# A helical minibinder for a DUF2493 protein

The surface this binder covers combines a tyrosine-bearing loop with helices that expose leucines, a methionine and a tryptophan among charged side chains. It belongs to a DUF2493 domain-containing protein from Flavilitoribacter nigricans, and the sequence used may represent just one domain.

Target: MPGRRTVSNYDKKNLPFFSSMKLLITGSRAIAEIEANFTRLANEITSRYPNVSILLHGGARGADQLADRFARVHGLAVQVIRPDYQYYPEKLAPLMRNTELVELADAVVAFYGPKSKTGGTWDTVKKALAKNIPVTELFADGTVRHTPARLSLF

Starting binder, 65 residues: MDSERKEETMKRLEKFQKSVFEELLQLTQANVEDGDDLKKKMEMIEWLMFQLKLIKEAMEKLKKQ

Modelled complex:
């Protein structure tokens, strides 16, 4: 087949799309904002997501502030989405905010606090798993669970 | 609440409701390979149904304003 290709136009017009890698940090407000917790979060991000370019978080205390610090220390862009209590009920605003964050995210790190069950963090993890993006869970007992994206060749 | 904010609030609630319905649909397509996966799936369904209840209550309250 005598395929015809416009090489010069392809080289100029078809530059690869650059996508920023957006990492969502979510977690308990009960996480103490101390060096040990920051180091734990920072080590996991740098080892597992070295190509992160944008950090996302919800603007709460605890895990979100550790994420904000990580972005400052590493010179990353940060995008914060807070619950909109002006327009939405107190029980719904955080859940709606979590959905918006997951919609933007390419991967999630969840930092669970001393209580093993938190509705907001657990909800965010479920949404990320349903989106089939990587999820890394840091548990209060020091263990880590990583769920990679499933490969979909078809 | 003015009518413009009420309409915008309702639109965002509807968007969130659609997102929750889509999550429920995706759960019906998942293959369950062990009992822990089934238990997690049922917990997710219960959680999503609770969210739908909250959304419905918020929409009803907004319509009354």
């Amino acid at each position: 087949m005598p395929g015809r290709r416009t090489v010069s136009n392809y080289d100029k017009k078809n530059l690869p799309f650059f996508s920023s890698m957006k990492l969502l940090i979510t977690g308990s407000r009960a996480i103490a904002e101390i060096e040990a917790n920051f180091t734990r979060l920072a080590n996991e991000i740098t080892s597992r997501y070295p190509n992160v370019s944008i950090l996302l978080h919800g603007g709460a205390r605890g895990a979100d502030q550790l994420a904000d610090r990580f972005a400052r220390v590493h010179g990353l862009a940060v995008q914060v989405i807070r619950p909109d209590y002006q327009y939405y009920p107190e029980k719904l605003a955080p859940l709606m905010r979590n959905t918006e964050l997951v919609e933007l995210a390419d991967a999630v790190v969840a930092f669970y606090g001393p209580k093993s069950k938190t509705g907001g963090t657990w909800d965010t993890v479920k949404k990320a798993l349903a989106k089939n993006i990587p999820v890394t869970e840091l548990f209060a007992d020091g263990t880590v669970r990583h769920t990679p994206a499933r490969l979909s060749l078809f | 609440m003015d009518s413009e904010r009420k309409e915008e609030t309702m639109k965002r609630l509807e968007k969130f409701q659609k997102s929750v319905f889509e999550e429920l649909l995706q759960l019906t397509q998942a293959n369950v390979e062990d009992g822990d996966d089934l238990k997690k799936k049922m917990e997710m369904i219960e959680w999503l149904m609770f969210q739908l209840k909250l959304i419905k209550e918020a929409m009803e309250k907004l319509k009354k304003q």

The binder's first helix lays L13 and F16 across the target's Y88, L92, L95, M96 and T99. Its second sets W47 against the target's L95, W122 and D123, and L54 against K91 and L92. All structures and effects on binding here come from computational prediction, not measurement. Each step modifies the template, meaning the best design so far, and is compared with it.

## Step 1: K to E at position 40

This replacement is predicted to boost binding. The binder's K40 has no stable partner, whereas E40 forms a salt bridge with the target's K126. An acid plausibly suits this lysine-rich edge better than another positive charge. E40 enters the template.

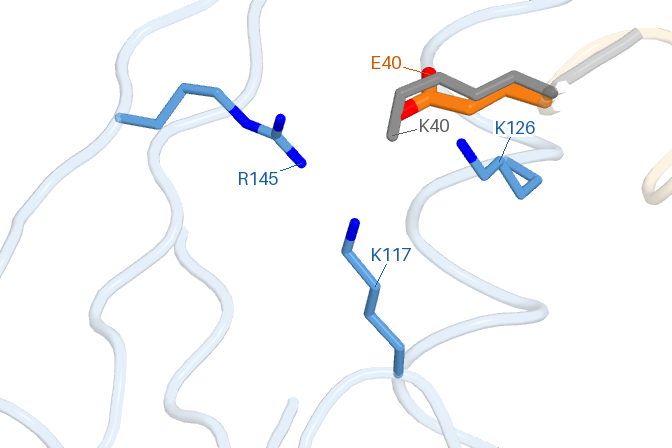
K to E at position 40 near the target's K117, K126 and R145, with the old side chain gray, the new one orange and target residues blue. The close-ups each come from a single predicted structure, whose polar contacts are dashed; the text goes by what most predictions agree on, which may be fewer bonds.

## Step 2: Q to Y at position 51

Tyrosine here is predicted to diminish binding. Both side chains touch the target's L95, but glutamine also hydrogen-bonds to D123 and K127. Its amide can donate and accept at once, an arrangement the bulkier ring apparently cannot reproduce. The pose shifts, and Q51 stays.

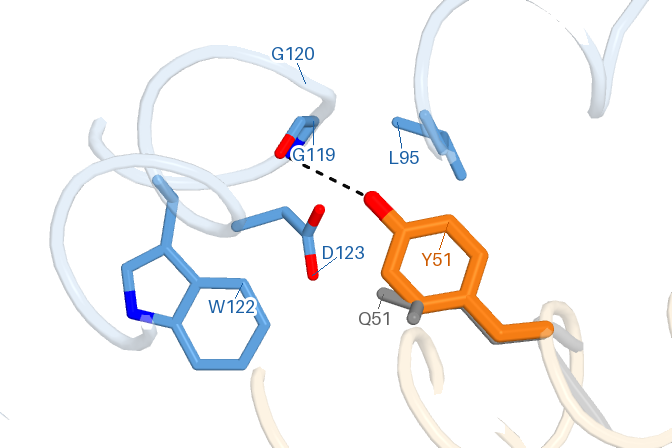
Q to Y at position 51 near the target's L95, W122 and D123, with the old binder overlaid on the new pose.

## Step 3: R to A at position 12, F to Y at 16, M to F at 44, Q to Y at 51

The combination is predicted to be strongly deleterious. In the template, R12 pairs with the target's D84, F16 covers the patch around L92 and M96, M44 touches K126, and Q51 bonds to D123 and K127. The variant cannot be placed reliably, so there are no new contacts to interpret and no way to apportion blame. It is discarded.

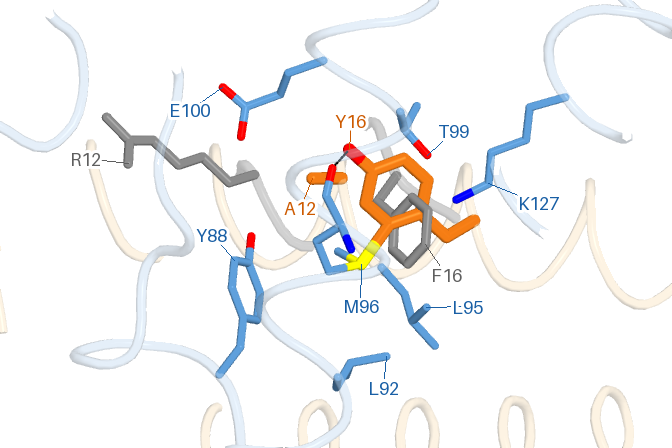
F to Y at position 16 and R to A at 12, with target residues including Y88, L92, L95 and M96.

## Step 4: M to Q at position 44

Glutamine is predicted to boost binding substantially. Methionine only leans on the target's K126, while Q44 lies against W122 and hydrogen-bonds to the backbone of K117. A similarly sized side chain with a polar tip seems better matched to this site, although the pose also shifts and contacts along the first helix rearrange. Q44 is carried forward.

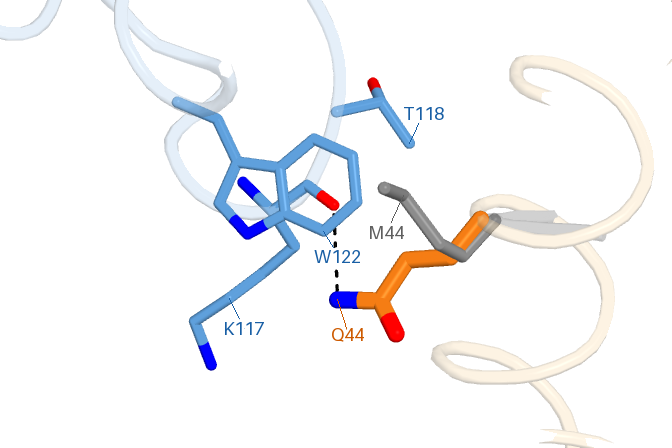
M to Q at position 44 beside the target's K117, T118 and W122, with the old binder overlaid on the new pose.

## Step 5: E to A at position 40

The replacement is predicted to diminish binding sharply. In the current pose, E40 forms its salt bridge with the target's K117. Alanine holds no contact, and the binder's W47 also loses its packing against D123. Taken with step 1, this suggests that the acid itself matters, so E40 remains.

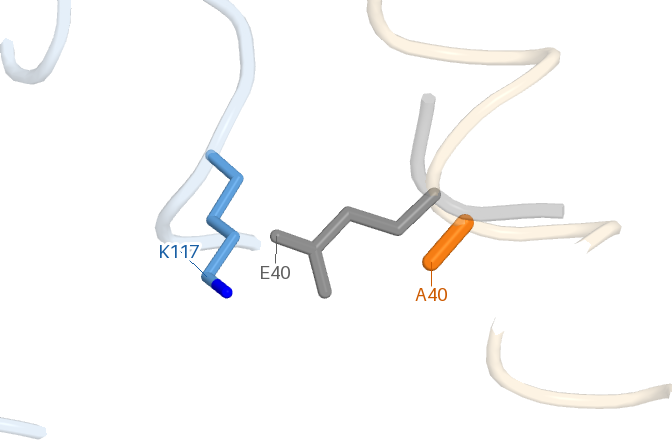
E to A at position 40, with the target's K117.

## Step 6: D to N at position 2

This change is predicted to be neutral. D2, in the binder's N-terminal loop, only grazes the target's Y87, and asparagine finds no lasting partner. There seems little to gain or lose, and the template keeps D2.

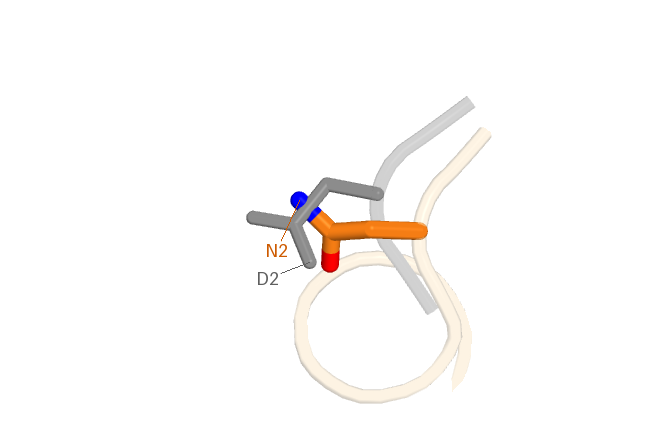
D to N at position 2, with no target residue near enough to draw.

## Step 7: R to E at position 5

Reversing this charge is predicted to be beneficial. The binder's R5 pairs with the target's D84 but also lies near the target's R4. E5 hydrogen-bonds to Y87 while still packing against it, and in the shifted pose the binder's R12 takes over D84. Relief of repulsion may explain the gain. E5 joins the template.

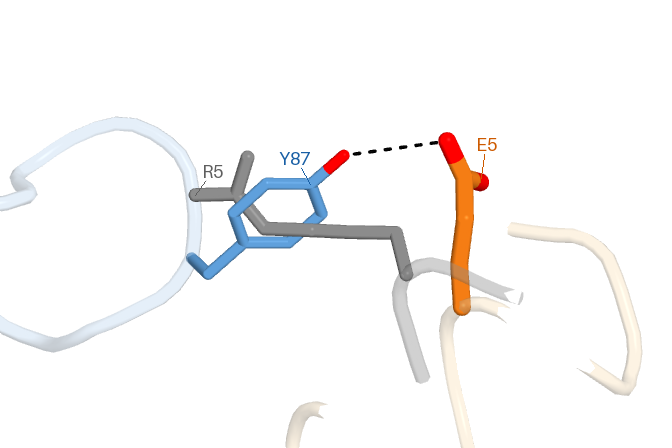
R to E at position 5 beside the target's Y87, with the old binder overlaid on the new pose.

## Step 8: E to W at position 23

Tryptophan is predicted to diminish binding greatly. E23, on the first helix, forms a salt bridge with the target's K127. The indole still touches that lysine and reaches T99, but the added packing apparently cannot replace the charge pair. E23 is retained.

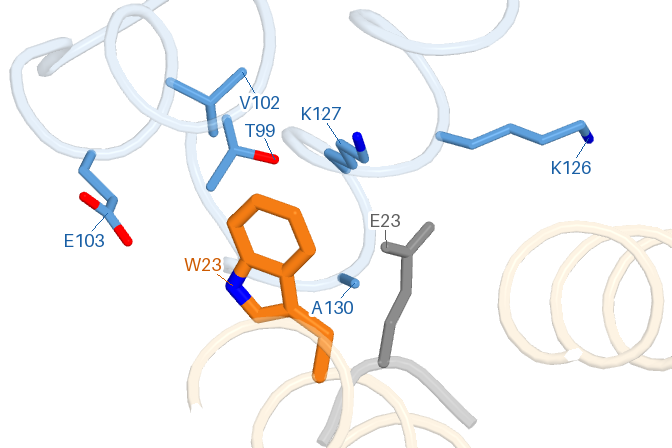
E to W at position 23, with target residues including T99, K126 and K127.

## Step 9: S to E at position 3, T to V at 9, E to A at 43, W to F at 47

Together these replacements are predicted to boost binding. Position 3 has no stable contact either way. V9 gives up threonine's backbone hydrogen bond with the target's Y88 but packs against both Y87 and Y88. A43 trades a salt bridge with K117 for contact with W122. F47 keeps tryptophan's packing on L95, W122 and D123 without its hydrogen bond to D123.

The binder's E40 also gains a hydrogen bond to the target's W122. A snugger fit around the aromatic rings is plausible, but no single replacement can be credited. All four are adopted.

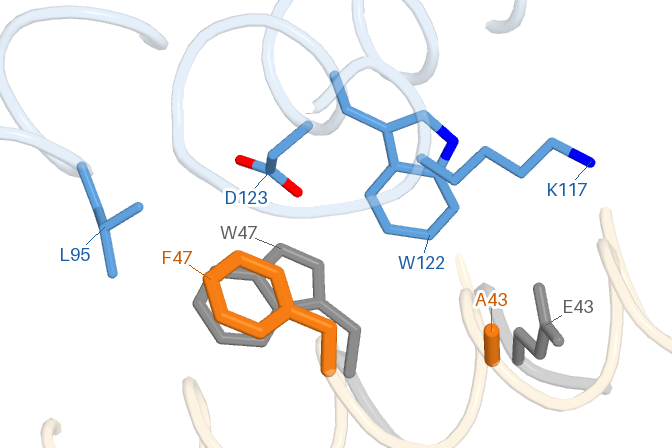
W to F at position 47 and E to A at 43, with the target's L95, K117, W122 and D123.

## Step 10: E to R at position 8

Arginine here is predicted to be highly deleterious. Neither side chain holds a target contact, so local interactions do not explain the result. Elsewhere, the binder's R12 and E23 lose their salt bridges with the target's D84 and K127, hinting at an indirect effect. The template keeps E8.

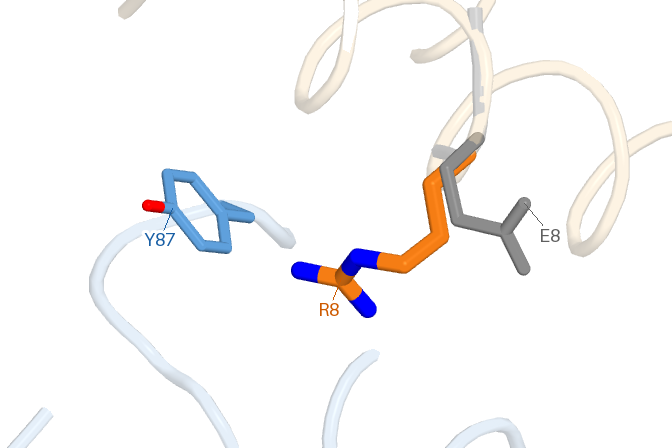
E to R at position 8 with the target's Y87, the old binder overlaid on the new pose.

## Step 11: F to L at position 47

Leucine is predicted to diminish binding. It still touches the target's W122 and D123 but no longer reaches L95, and the binder's E40 loses its hydrogen bond to W122. The shorter, branched side chain probably fills the site less well. F47 stays.

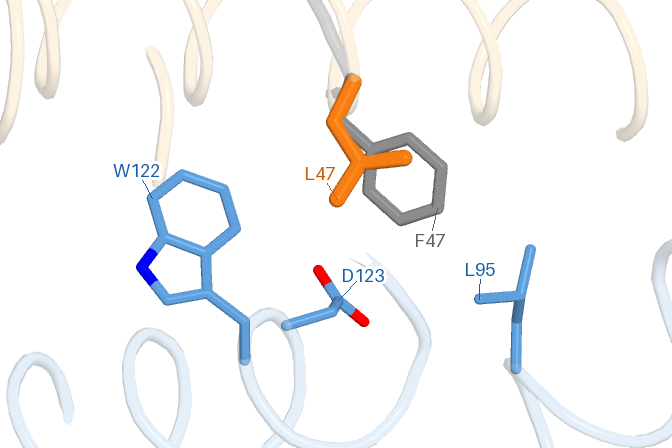
F to L at position 47, with the target's L95, W122 and D123.

## Step 12: E to S at position 5

Serine is predicted to leave binding essentially unchanged. It merely brushes the target's Y87, giving up glutamate's hydrogen bond and packing. The gain in step 7 therefore probably owes more to removing arginine than to that bond. E5 remains in the template.

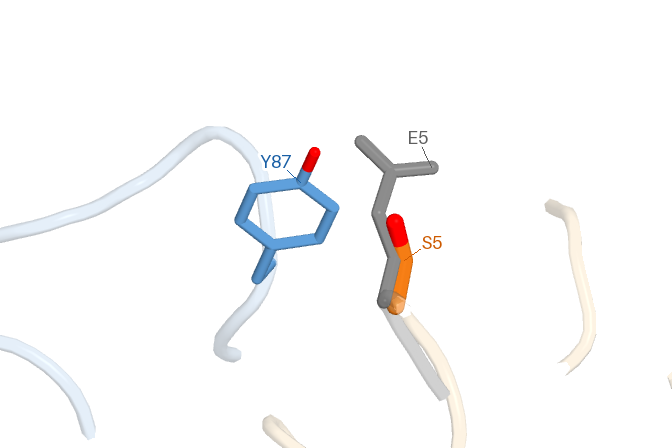
E to S at position 5, with the target's Y87.

## Step 13: S to A at position 19, A to W at 43, Q to H at 44, L to Y at 48

This set is predicted to diminish binding severely. Position 19 loses its faint contact with the target's T99, W43 fails to keep alanine's contact with W122, and H44 retains W122 but loses K126. Position 48 stays marginal, near D123. The binder's R12 and E23 also lose salt bridges, to the target's D84 and K127. Added bulk may unseat the second helix, though the effects cannot be separated. None is kept.

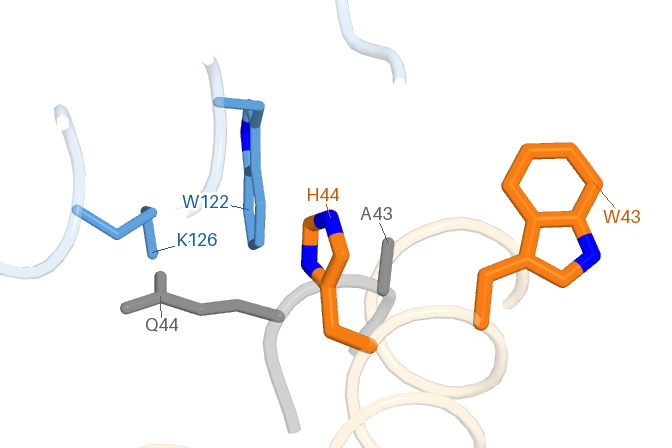
Q to H at position 44 and A to W at 43, with the target's W122 and K126.

## Step 14: F to M at position 47

Methionine is predicted to be neutral. It keeps the target's L95 and D123 while letting go of W122. As with leucine, the binder's E40 loses its hydrogen bond to W122, so reaching L95 seems to be what distinguishes the two replacements. With no gain, F47 stays.

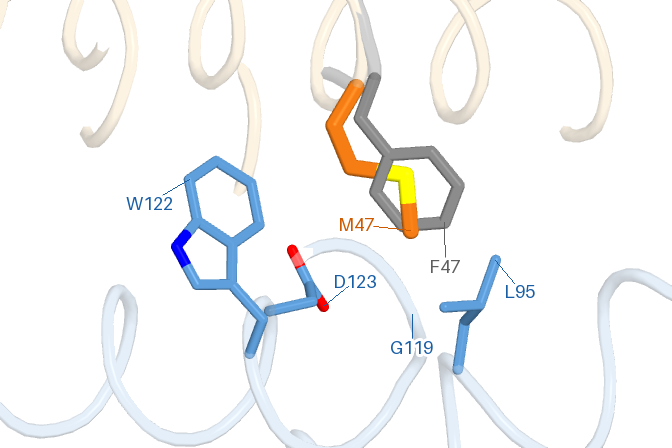
F to M at position 47, with the target's L95, G119, W122 and D123.

## Step 15: Q to S at position 51

Shortening this side chain is predicted to be deleterious. Serine hardly reaches the target's L95 and forms neither of glutamine's hydrogen bonds to D123 and K127. Tyrosine loses them too, suggesting that the amide's length and chemistry both count. Q51 is retained.

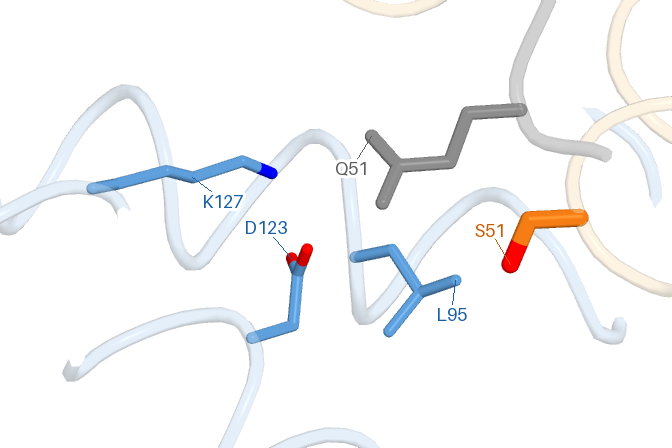
Q to S at position 51, with the target's L95, D123 and K127.

## Step 16: R to K at position 12, L to M at 13, E to K at 23, E to D at 40

These replacements are predicted to diminish binding drastically. The binder adopts a different pose in which none of the four holds a contact. Gone are R12's salt bridges with the target's D84 and E100, L13's packing on Y88 and M96, and the pairings of E23 with K127 and E40 with K126. The charge reversal at 23 is a suspect, but it is not isolated. The template stands.

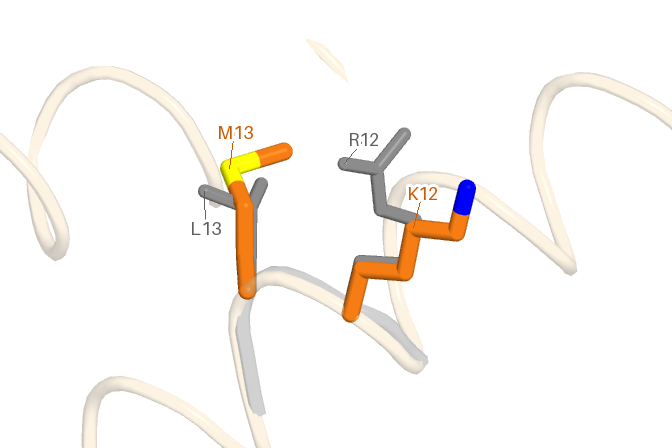
R to K at position 12 and L to M at 13, with the old binder overlaid on the new pose and no target residue near enough to draw.

## Step 17: R to W at position 12, F to L at 47, L to M at 48, F to S at 50

The group is predicted to be strongly deleterious. Again the binder sits differently, with all four positions out of steady contact. It loses R12's salt bridges, F47's packing around the target's L95, and the glancing contacts of L48 and F50. Leucine at 47 is unfavorable alone, but the others' shares are unknown. The set is dropped.

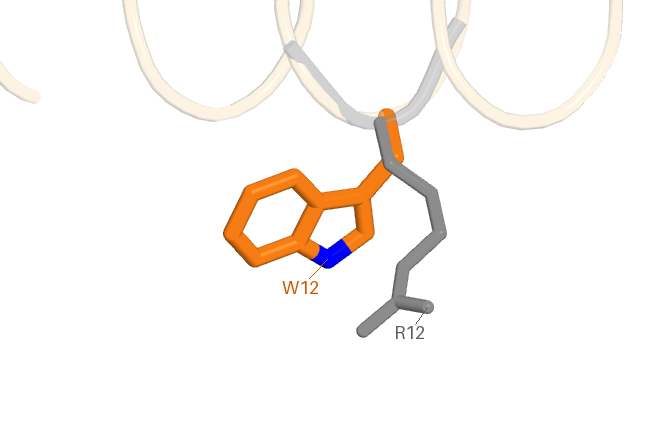
R to W at position 12, with the old binder overlaid on the new pose and no target residue near enough to draw.

## Step 18: E to D at position 23

Aspartate is predicted to diminish binding. It preserves the salt bridge with the target's K127 but not the packing against it, and remains near the like-charged D123. The binder's Q26 also loses hold of the target's A130. Glutamate's extra methylene seems to matter, and E23 stays.

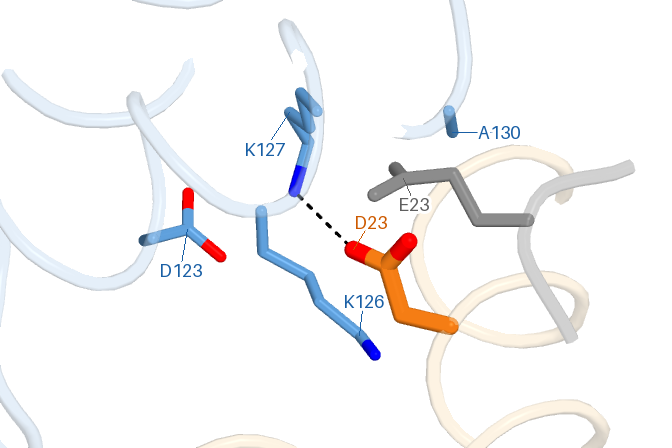
E to D at position 23, with the target's D123, K126, K127 and A130.

## Step 19: L to F at position 54

The larger side chain is predicted to be deleterious. Both residues pack against the target's K91 and L92. The binder's R12 loses its salt bridge with the target's D84, but that also happens in the neutral step 14, so the contacts offer no clear explanation. L54 is kept.

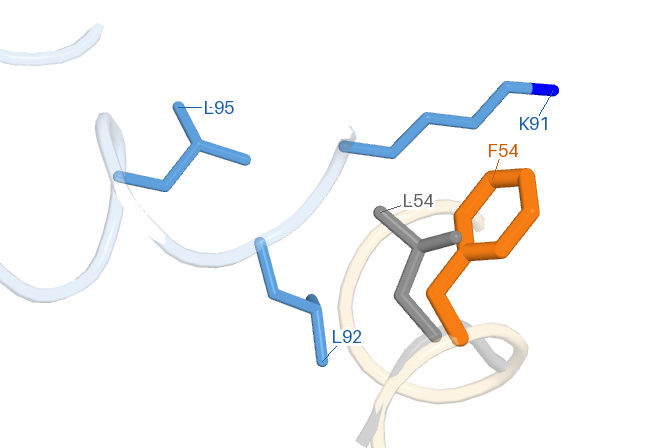
L to F at position 54, with the target's K91, L92 and L95.

## The resulting design

The best design is the template from step 9, carrying E3, E5, V9, E40, A43, Q44 and F47. Its interface is modelled with confidence, and it is predicted to bind far better than the starting binder.

Final binder: MDEEEKEEVMKRLEKFQKSVFEELLQLTQANVEDGDDLKEKMAQIEFLMFQLKLIKEAMEKLKKQ

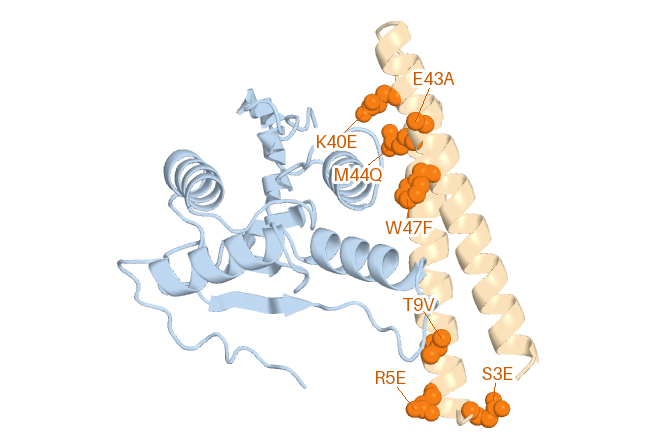
The whole final complex, with the target pale blue, the binder pale orange and side chains that differ from the start as orange spheres.

## What this target wants from a binder

The predictions favor a hydrophobic center with well-matched polar edges. Binder positions 9, 13, 16, 47 and 54 cover the target's Y87, Y88, L92, L95 and M96, although the first three are never varied alone. Position 47 prefers a side chain that reaches L95, such as phenylalanine or methionine, and 54 prefers leucine to phenylalanine.

At the edges, the predictions favor glutamate at 40 for the target's K117 or K126, and at 23 for K127. They favor glutamine at 44 against W122, and at 51 for hydrogen bonds to D123 and K127. The binder's R12 pairs with the target's D84 and E100, and every design replacing it is predicted to bind far worse, though always with other changes present.

Position 2 tolerates asparagine and position 5 tolerates serine. The choices to avoid, by these predictions, are arginine at 5 or 8, lysine or alanine at 40, leucine at 47, and either enlarging or shortening the side chains at 23 and 51.